# Reshaping a nanobody against a RelE/ParE family toxin

The target was a RelE/ParE family toxin from a type II toxin-antitoxin system: MIRSFANKQTKNVFLGIREKTVPDHLVTRARAKLDRINYAKELRDLNTPTGNRLERLVGVREERYSIRVSRGWRICFTWKDGDALNVDLNNHYK

The starting binder was a nanobody (VHH): QVQLVESGGGLVQAGDSLRLACAASGITISTYDMGWFRQAPGKEREYIARISSVGSYTYYADSVKGRYTISRDNAKNTAYLQMNSLKPEDTANYYCAAQSRALLEDVGFKADYWGQGTQVTVSS

In silico complex, binder last:
Amino acid sequence: MIRSFANKQTKNVFLGIREKTVPDHLVTRARAKLDRINYAKELRDLNTPTGNRLERLVGVREERYSIRVSRGWRICFTWKDGDALNVDLNNHYK
Amino acid sequence: QVQLVESGGGLVQAGDSLRLACAASGITISTYDMGWFRQAPGKEREYIARISSVGSYTYYADSVKGRYTISRDNAKNTAYLQMNSLKPEDTANYYCAAQSRALLEDVGFKADYWGQGTQVTVSS
Repeated sequence: MIRSFANKQTKNVFLGIREKTVPDHLVTRARAKLDRINYAKELRDLNTPTGNRLERLVGVREERYSIRVSRGWRICFTWKDGDALNVDLNNHYK
Repeated sequence: QVQLVESGGGLVQAGDSLRLACAASGITISTYDMGWFRQAPGKEREYIARISSVGSYTYYADSVKGRYTISRDNAKNTAYLQMNSLKPEDTANYYCAAQSRALLEDVGFKADYWGQGTQVTVSS
């Protein structure tokens, strides 16, 4: 379950509140991915669908992961005890 | 004024199918989880199904799993419940409900809005 967000942008996308900084064509897909994180019972649930490209982020102390929303857009989150913390919809370049 | 209006109930035989619709006005359901409940005479209201705001997550109670399918059409501002292989014990008043994402919790469905209900009667 999602317990916290890294920023207001990500929280507003999850709640369905309009965000100018997130392209409209991504909003529905981003909310679908946030739903999967919110309702996931265990981390391996996020291996499906394979387009998620679930990755563990290196160089951080927490168990921090990302899933892909679209080209250039990912959702990053810390996974702890069945919960997602510090959830962050962002456009990191990879 | 927010309204949820159920339709599609009626009298059917055991083994039949029905499709319920829940048409919303006064809200845009694309930002709500939608749920279905039922209440048989003399019994407590039962939480039977949920669909998340964009349809990526569904829940079913064990009593209906495999027989019922919840869906939504956000463009029509409507949620649906497809009920197959109906049994006499499915006889109840069926209610749709809407929950704001701001009220999402681990412990079930906390509705902001309720429909008035539609009766489903399944004869043996």

The site lay mostly on the target's helices, taking in Phe14, Leu15, Arg31, Ala32, Asp35 and Tyr39, with Met1, Arg3 and Gly16 in loops. All three of the nanobody's binding loops, CDR1, CDR2 and CDR3, touched it. Residues are numbered sequentially along each chain, not by an antibody scheme.

Each variant was made from the baseline, meaning the best design up to that point. All structures and effects on binding were computed, and none was tested experimentally.

## 1. Arg50Ser + Ala102Ser + Asp106Glu

Arg50Ser + Ala102Ser + Asp106Glu came out far behind in the prediction. In the baseline, binder Arg50 hydrogen-bonded to target Tyr39, Ala102 grazed target Leu15, and Asp106 lay against target Met1 while forming a salt bridge with Arg3. The variant could not be placed reliably, and no single substitution could be blamed.

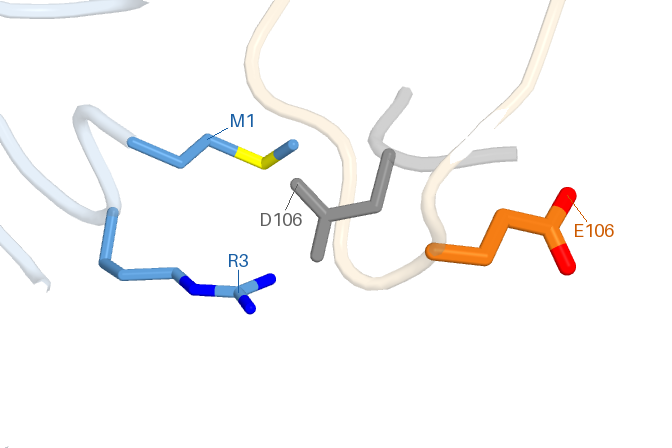
Asp106Glu beside target Met1 and Arg3, with the old side chain in gray, the new one in orange and target residues in blue. Throughout, dashed lines are the polar contacts of just the one model drawn; the text counts only contacts that most of the models share.

## 2. Val54Ser + Arg101Tyr + Asp106Asn

Val54Ser + Arg101Tyr + Asp106Asn sharply reduced predicted binding. Binder Val54 had rested on target Arg31 and Ala32, while Arg101 and Asp106 had formed salt bridges with target Asp35 and Arg3. Removing a nonpolar contact and both charges together may have been too much, though the new geometry was uncertain.

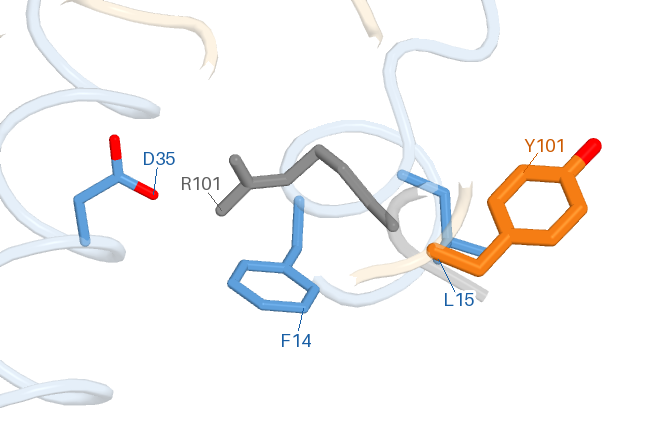
Arg101Tyr, overlaid on the baseline pose, near target Phe14, Leu15 and Asp35.

## 3. Phe109Tyr

The calculation disfavored Phe109Tyr. This CDR3 residue had no lasting contact with the target, and the variant gave no dependable pose. The contacts did not explain why an added hydroxyl mattered.

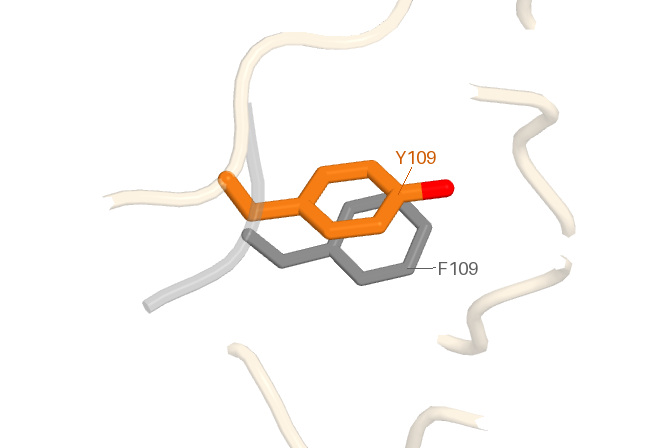
Phe109Tyr, with no target residue close enough to be drawn.

## 4. Ser52Ala + Arg101Tyr + Asp106Gly

Ser52Ala + Arg101Tyr + Asp106Gly was predicted to bind far worse. Binder Ser52 and Arg101 had both engaged target Asp35, through a hydrogen bond and a salt bridge. No clear pose emerged, but taking a hydroxyl and a positive charge from that carboxylate was plausibly costly, as was removing the partner of target Arg3.

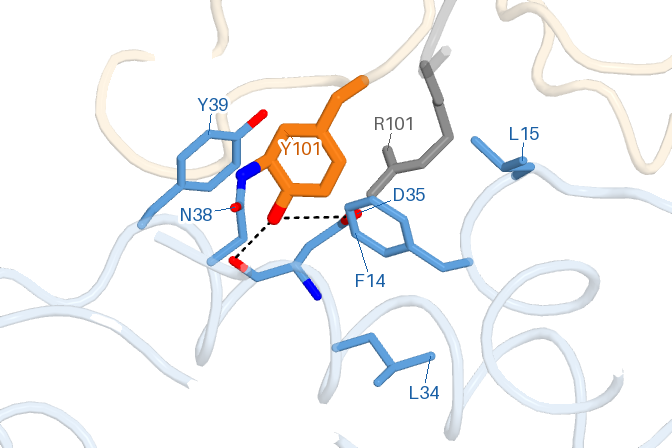
Arg101Tyr among target residues including Phe14, Leu15, Asp35 and Tyr39.

## 5. Ser53Asn

With Ser53Asn, predicted binding was reduced. The CDR2 serine had only brushed target Arg31, and the asparagine's contacts could not be established. The larger amide may have fitted poorly here.

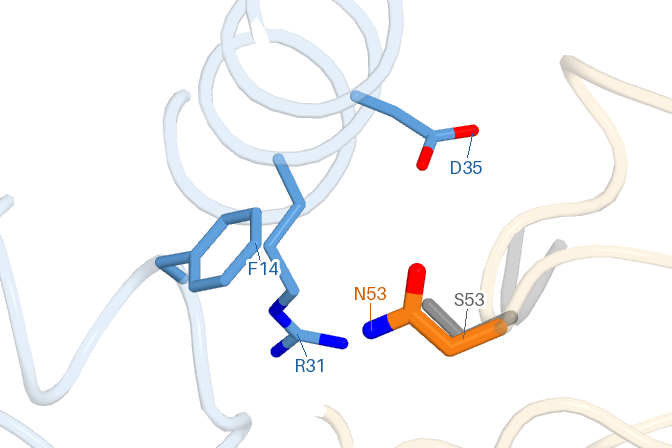
Ser53Asn near target Phe14, Arg31 and Asp35.

## 6. Ala102Gly + Glu105Trp + Asp106Tyr

Ala102Gly + Glu105Trp + Asp106Tyr was predicted to destabilize the complex. Binder Ala102 and Glu105 had been marginal to the interface, whereas Asp106 had paired with target Arg3. Tyrosine cannot supply that charge, and the uncertain model offered no evidence that the new aromatic rings compensated.

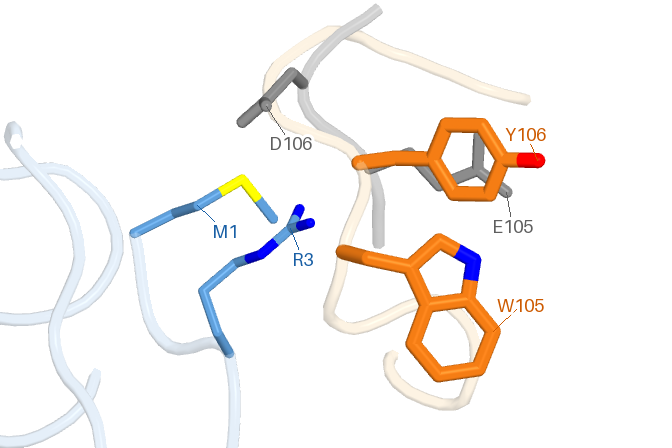
Asp106Tyr and Glu105Trp beside target Met1 and Arg3.

## 7. Arg50Tyr

Arg50Tyr fell behind in the prediction. The CDR2 arginine had hydrogen-bonded to target Tyr39. Tyrosine can also donate a hydrogen bond, but its rigid, neutral ring may not have reached the same partner. Without a trustworthy pose, that remained an inference.

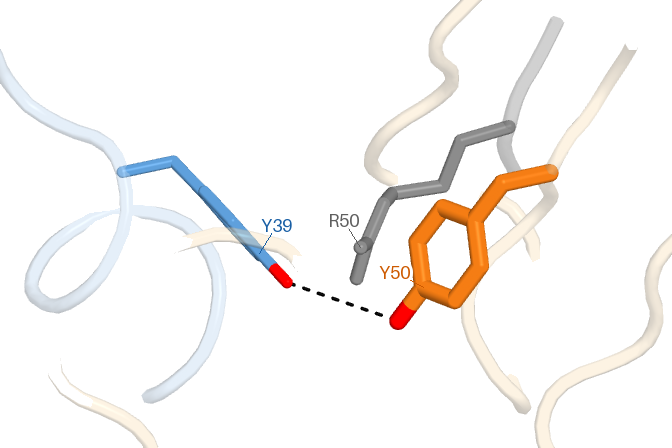
Arg50Tyr next to target Tyr39.

## 8. Asp33Leu + Ser53Thr + Tyr57Ile

The calculation strongly disfavored Asp33Leu + Ser53Thr + Tyr57Ile. Target Tyr39 had been hydrogen-bonded to binder Asp33 and packed against binder Tyr57. Leucine's side chain cannot make that bond and isoleucine lacks a flat ring, so the hold on Tyr39 may have suffered. The variant's placement was unresolved, as was the threonine's role.

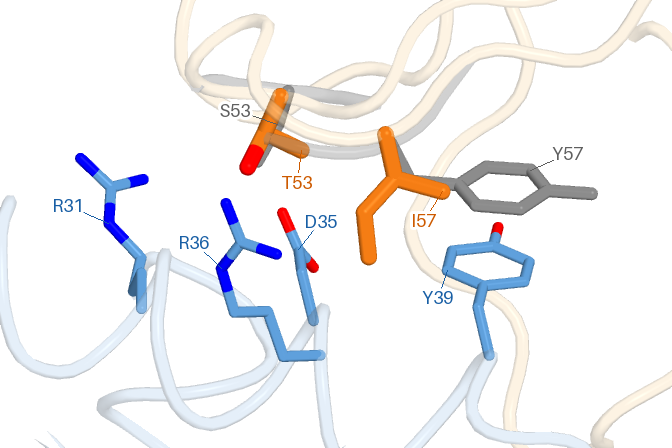
Tyr57Ile and Ser53Thr, overlaid on the baseline pose, with target Arg31, Asp35, Arg36 and Tyr39.

## 9. Asp33Tyr

Asp33Tyr alone greatly reduced predicted binding. A short CDR1 carboxylate that hydrogen-bonded to target Tyr39 became a bulky ring, and the binder no longer had a well-defined position. Loss of the bond, crowding or both could have been responsible. The starting design remained the baseline.

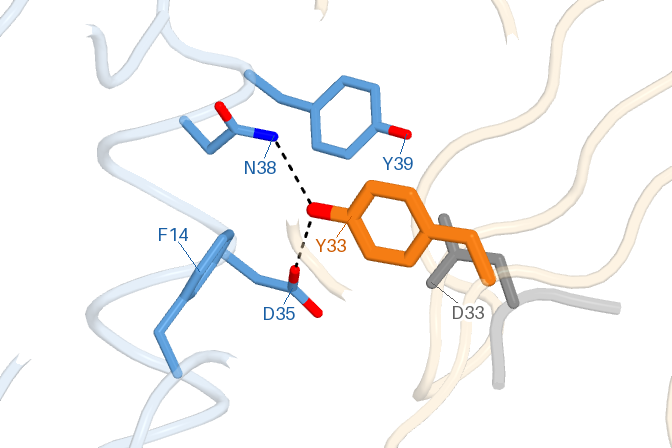
Asp33Tyr near target Phe14, Asp35, Asn38 and Tyr39.

## 10. Val54Phe + Arg101Leu + Glu105Lys

Val54Phe + Arg101Leu + Glu105Lys came out ahead in the prediction and became the baseline. Where valine had touched target Arg31 and Ala32, Phe54 also covered Thr28 and Asp35, and its backbone hydrogen-bonded to Asp35. Binder Leu101 still leaned on target Phe14, but gave up arginine's bond to that residue's backbone, its contact with Leu15 and its salt bridge with Asp35. Lys105 only skimmed target Met1 and Arg3.

Elsewhere, binder Ser53 gained a hydrogen bond to target Asp35 and Ser52 settled against target Tyr39. Binder Ser56 and Asp106 lost their packing on target Ala32 and Met1, and binder Asp33 came close to the like-charged Asp35. Broader helix coverage and new CDR2 hydrogen bonds may have outweighed these costs, but the credit belonged to the whole set.

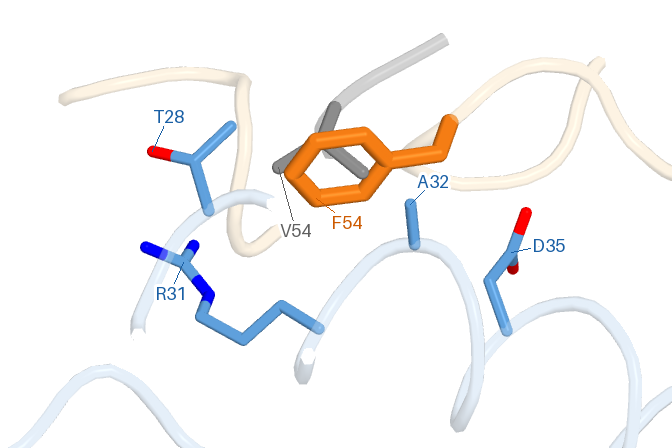
Val54Phe with target Thr28, Arg31, Ala32 and Asp35.

## 11. Ser53Gly

Ser53Gly was predicted to bind worse. The serine had hydrogen-bonded to target Asp35, whereas glycine did so only through its backbone. The hydroxyl was probably the better partner for the carboxylate, and glycine may also have loosened the loop.

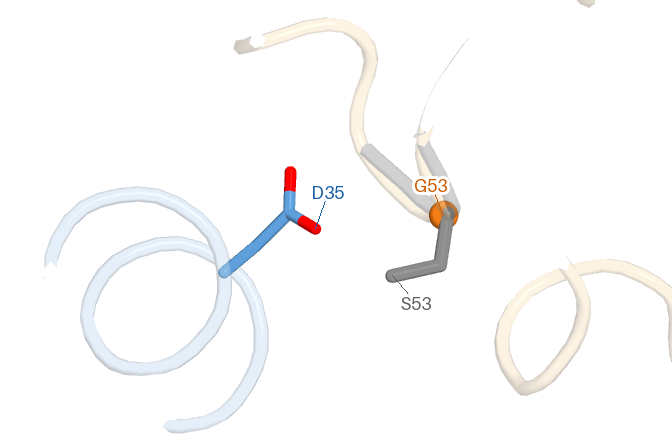
Ser53Gly beside target Asp35.

## 12. Ser30Asp + Tyr57Met + Leu101Gly

Predicted binding dropped steeply with Ser30Asp + Tyr57Met + Leu101Gly. Binder Ser30 had hydrogen-bonded to target Arg31, while Tyr57 and Leu101 had covered target Tyr39 and Phe14. Aspartate could in principle pair with Arg31, but no credible pose supported that, and poorer packing on the target's rings was a plausible cost.

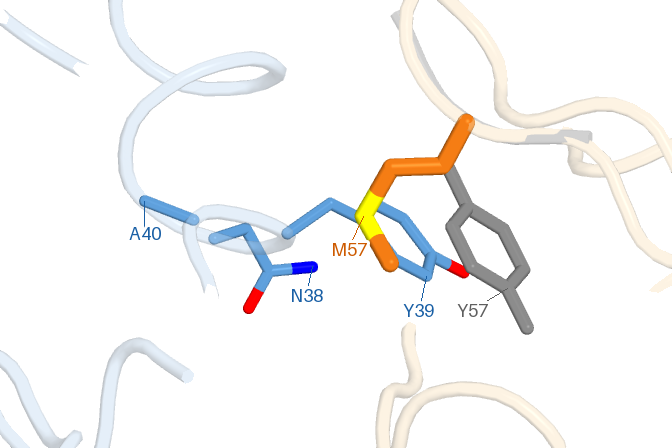
Tyr57Met, overlaid on the baseline pose, near target Asn38, Tyr39 and Ala40.

## 13. Thr31Gln

Thr31Gln left predicted binding essentially unchanged and was not kept. The CDR1 threonine had rested against target Leu15, while glutamine hydrogen-bonded to the backbone of target Gly16. Binder Phe54 also lost touch with target Thr28, so gains and losses may have canceled.

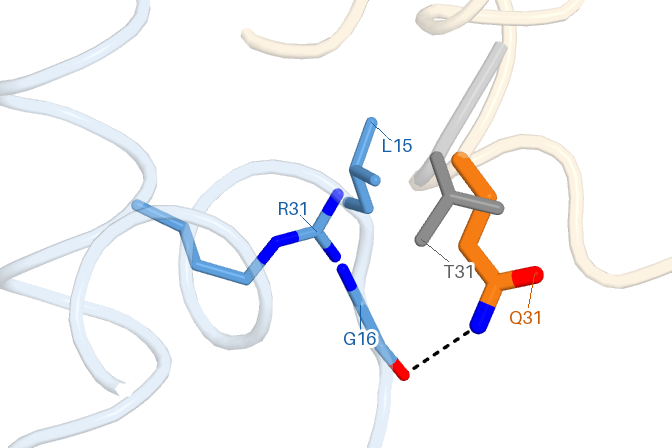
Thr31Gln with target Leu15, Gly16 and Arg31.

## 14. Ser53Ile + Phe54Val

Ser53Ile + Phe54Val was disfavored by the calculation. Isoleucine pressed a nonpolar surface against target Asp35 where serine had offered a hydrogen bond. Valine kept the contacts with target Ala32 and Asp35 but fell short of Thr28 and Arg31. Binder Ser56 also lost its bond to the Asp35 backbone. Binder Asp33 no longer sat near that residue's charge, apparently too little relief to compensate.

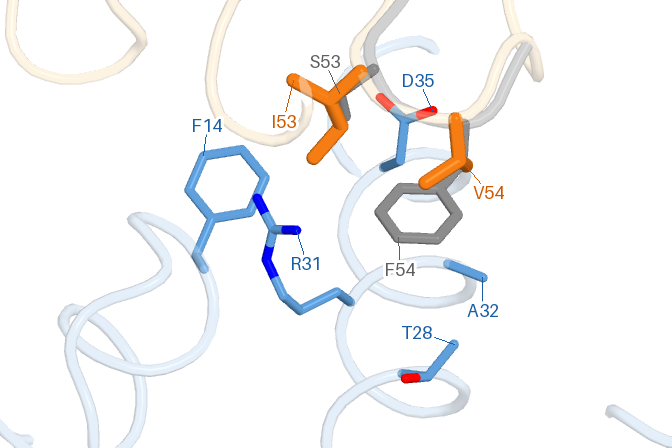
Phe54Val and Ser53Ile near target Phe14, Thr28, Arg31, Ala32 and Asp35.

## 15. Ser56Ala

Ser56Ala improved predicted binding and was carried forward. Alanine kept serine's packing against target Asp35 and Arg36 and its backbone hydrogen bond to Asp35, while the hydroxyl's bonds disappeared. The contacts alone did not explain the gain. Perhaps Asp35 already had enough partners, and this hydroxyl did not repay the cost of shedding its water.

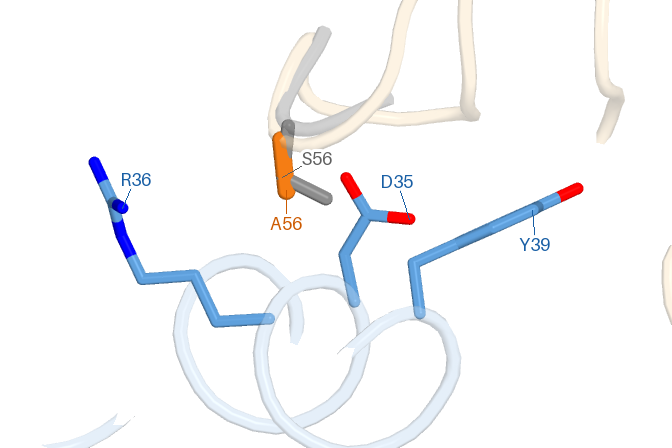
Ser56Ala beside target Asp35, Arg36 and Tyr39.

## 16. Gly55Thr + Lys105Pro

Gly55Thr + Lys105Pro was predicted to destabilize the complex severely. The backbone of binder Gly55 had hydrogen-bonded to target Asp35, while Lys105 had scarcely reached target Met1. Threonine disfavors some turns that glycine adopts easily, and proline restricts the backbone, so either loop might have been distorted. The model was too uncertain to tell.

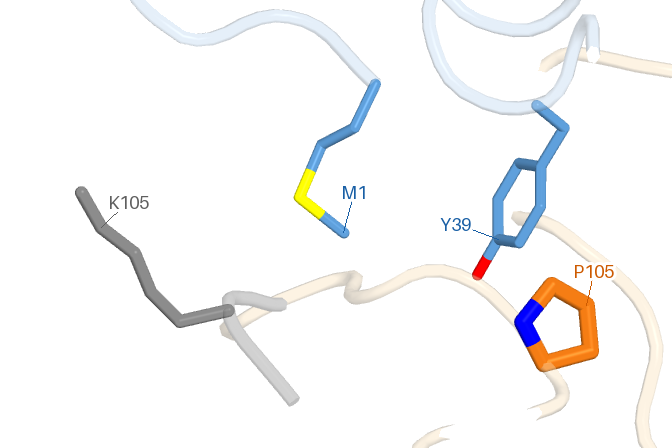
Lys105Pro, overlaid on the baseline pose, with target Met1 and Tyr39.

## 17. Gly55Tyr + Ala56Gly + Tyr57Trp

In the prediction, Gly55Tyr + Ala56Gly + Tyr57Trp finished far behind. Binder Gly55 and Ala56 had offered their backbones to target Asp35, with Tyr57 against target Tyr39. Large rings and a relocated glycine may have disrupted this compact stretch of CDR2, although no reliable arrangement was found.

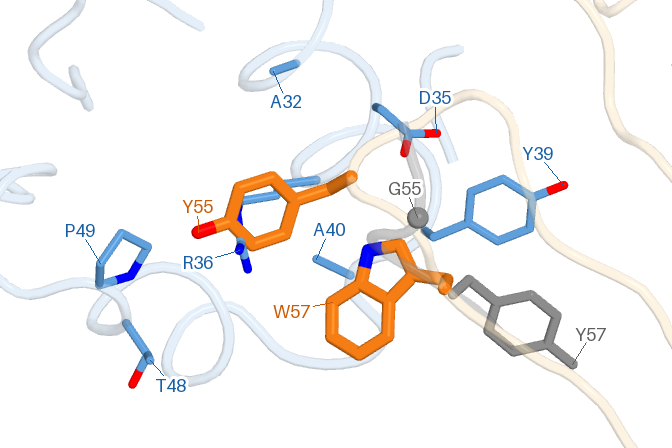
Tyr57Trp and Gly55Tyr, overlaid on the baseline pose, among target residues including Ala32, Asp35, Arg36 and Tyr39.

## 18. Phe54Val + Ala56Gly

Phe54Val + Ala56Gly was predicted to bind much worse. Together, binder Phe54 and Ala56 had covered the target helix from Thr28 to Arg36. Shrinking both presumably removed packing and made CDR2 more flexible, but the variant's contacts could not be assigned with confidence.

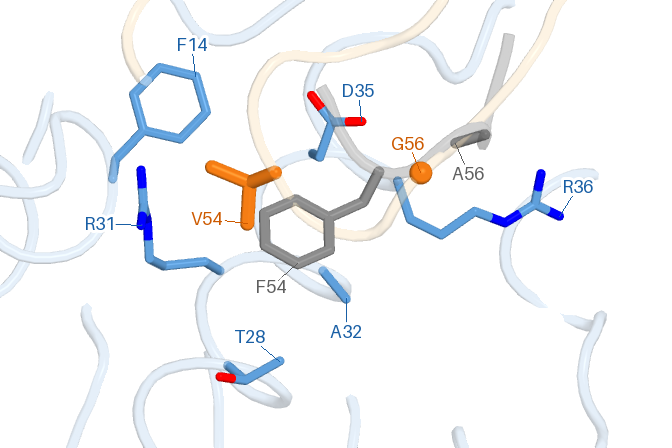
Phe54Val and Ala56Gly with target Phe14, Thr28, Arg31, Ala32, Asp35 and Arg36.

## 19. Thr31Ser + Asp112Gln

The calculation favored Thr31Ser + Asp112Gln, which became the baseline. In place of threonine's packing on target Leu15, binder Ser31 hydrogen-bonded to the Leu15 backbone and to target Arg31. Binder position 112 had no persistent target contact before or after. The serine's bonds offered the more visible explanation, but neither substitution was tested alone.

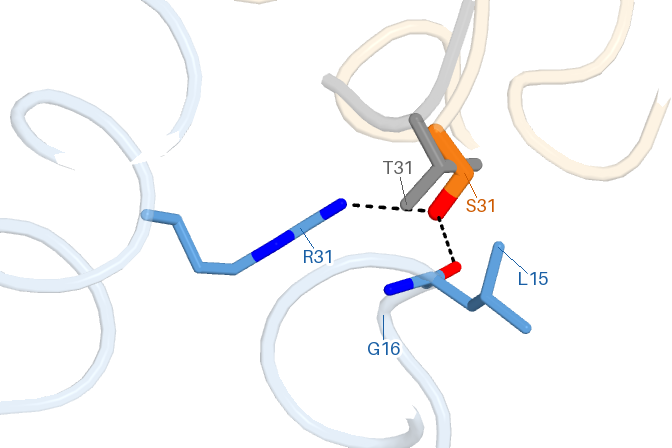
Thr31Ser beside target Leu15, Gly16 and Arg31.

## The resulting design and what this target wants

Variant 19 was the best design overall: QVQLVESGGGLVQAGDSLRLACAASGITISSYDMGWFRQAPGKEREYIARISSFGAYTYYADSVKGRYTISRDNAKNTAYLQMNSLKPEDTANYYCAAQSLALLKDVGFKAQYWGQGTQVTVSS

It carried Thr31Ser + Val54Phe + Ser56Ala + Arg101Leu + Glu105Lys + Asp112Gln. It was predicted to bind far better than the starting nanobody, and its interface was modeled with confidence.

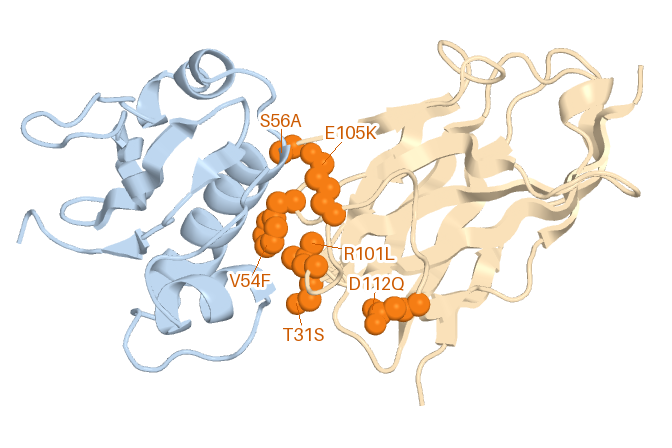
The final complex, with the target in pale blue, the binder in pale orange and the side chains that differ from the start as orange spheres.

The predictions favored a CDR2 that surrounded target Asp35 with neutral hydrogen-bond donors: the hydroxyls of binder Ser52 and Ser53 and the backbone of residues 54 to 56. The preferred loop had phenylalanine at 54 lying across target Arg31 and Ala32, followed by glycine and alanine. A salt bridge to Asp35 was dispensable in that setting.

Around this center, the favored design held target Tyr39 with hydrogen bonds from binder Asp33 and Arg50 and the ring of Tyr57. Small hydroxyl side chains at binder positions 30 and 31 met target Arg31, and a nonpolar leucine at 101 covered target Phe14. The early contacts with target Met1 and Arg3 were no longer part of the main interface.

The calculations argued against tyrosine at binder positions 33, 50 and 109, and against replacing Ser53. Variants that shrank residue 54, enlarged Gly55, replaced Tyr57, or put tyrosine or glycine at 101 also fell behind, although those substitutions always came with others.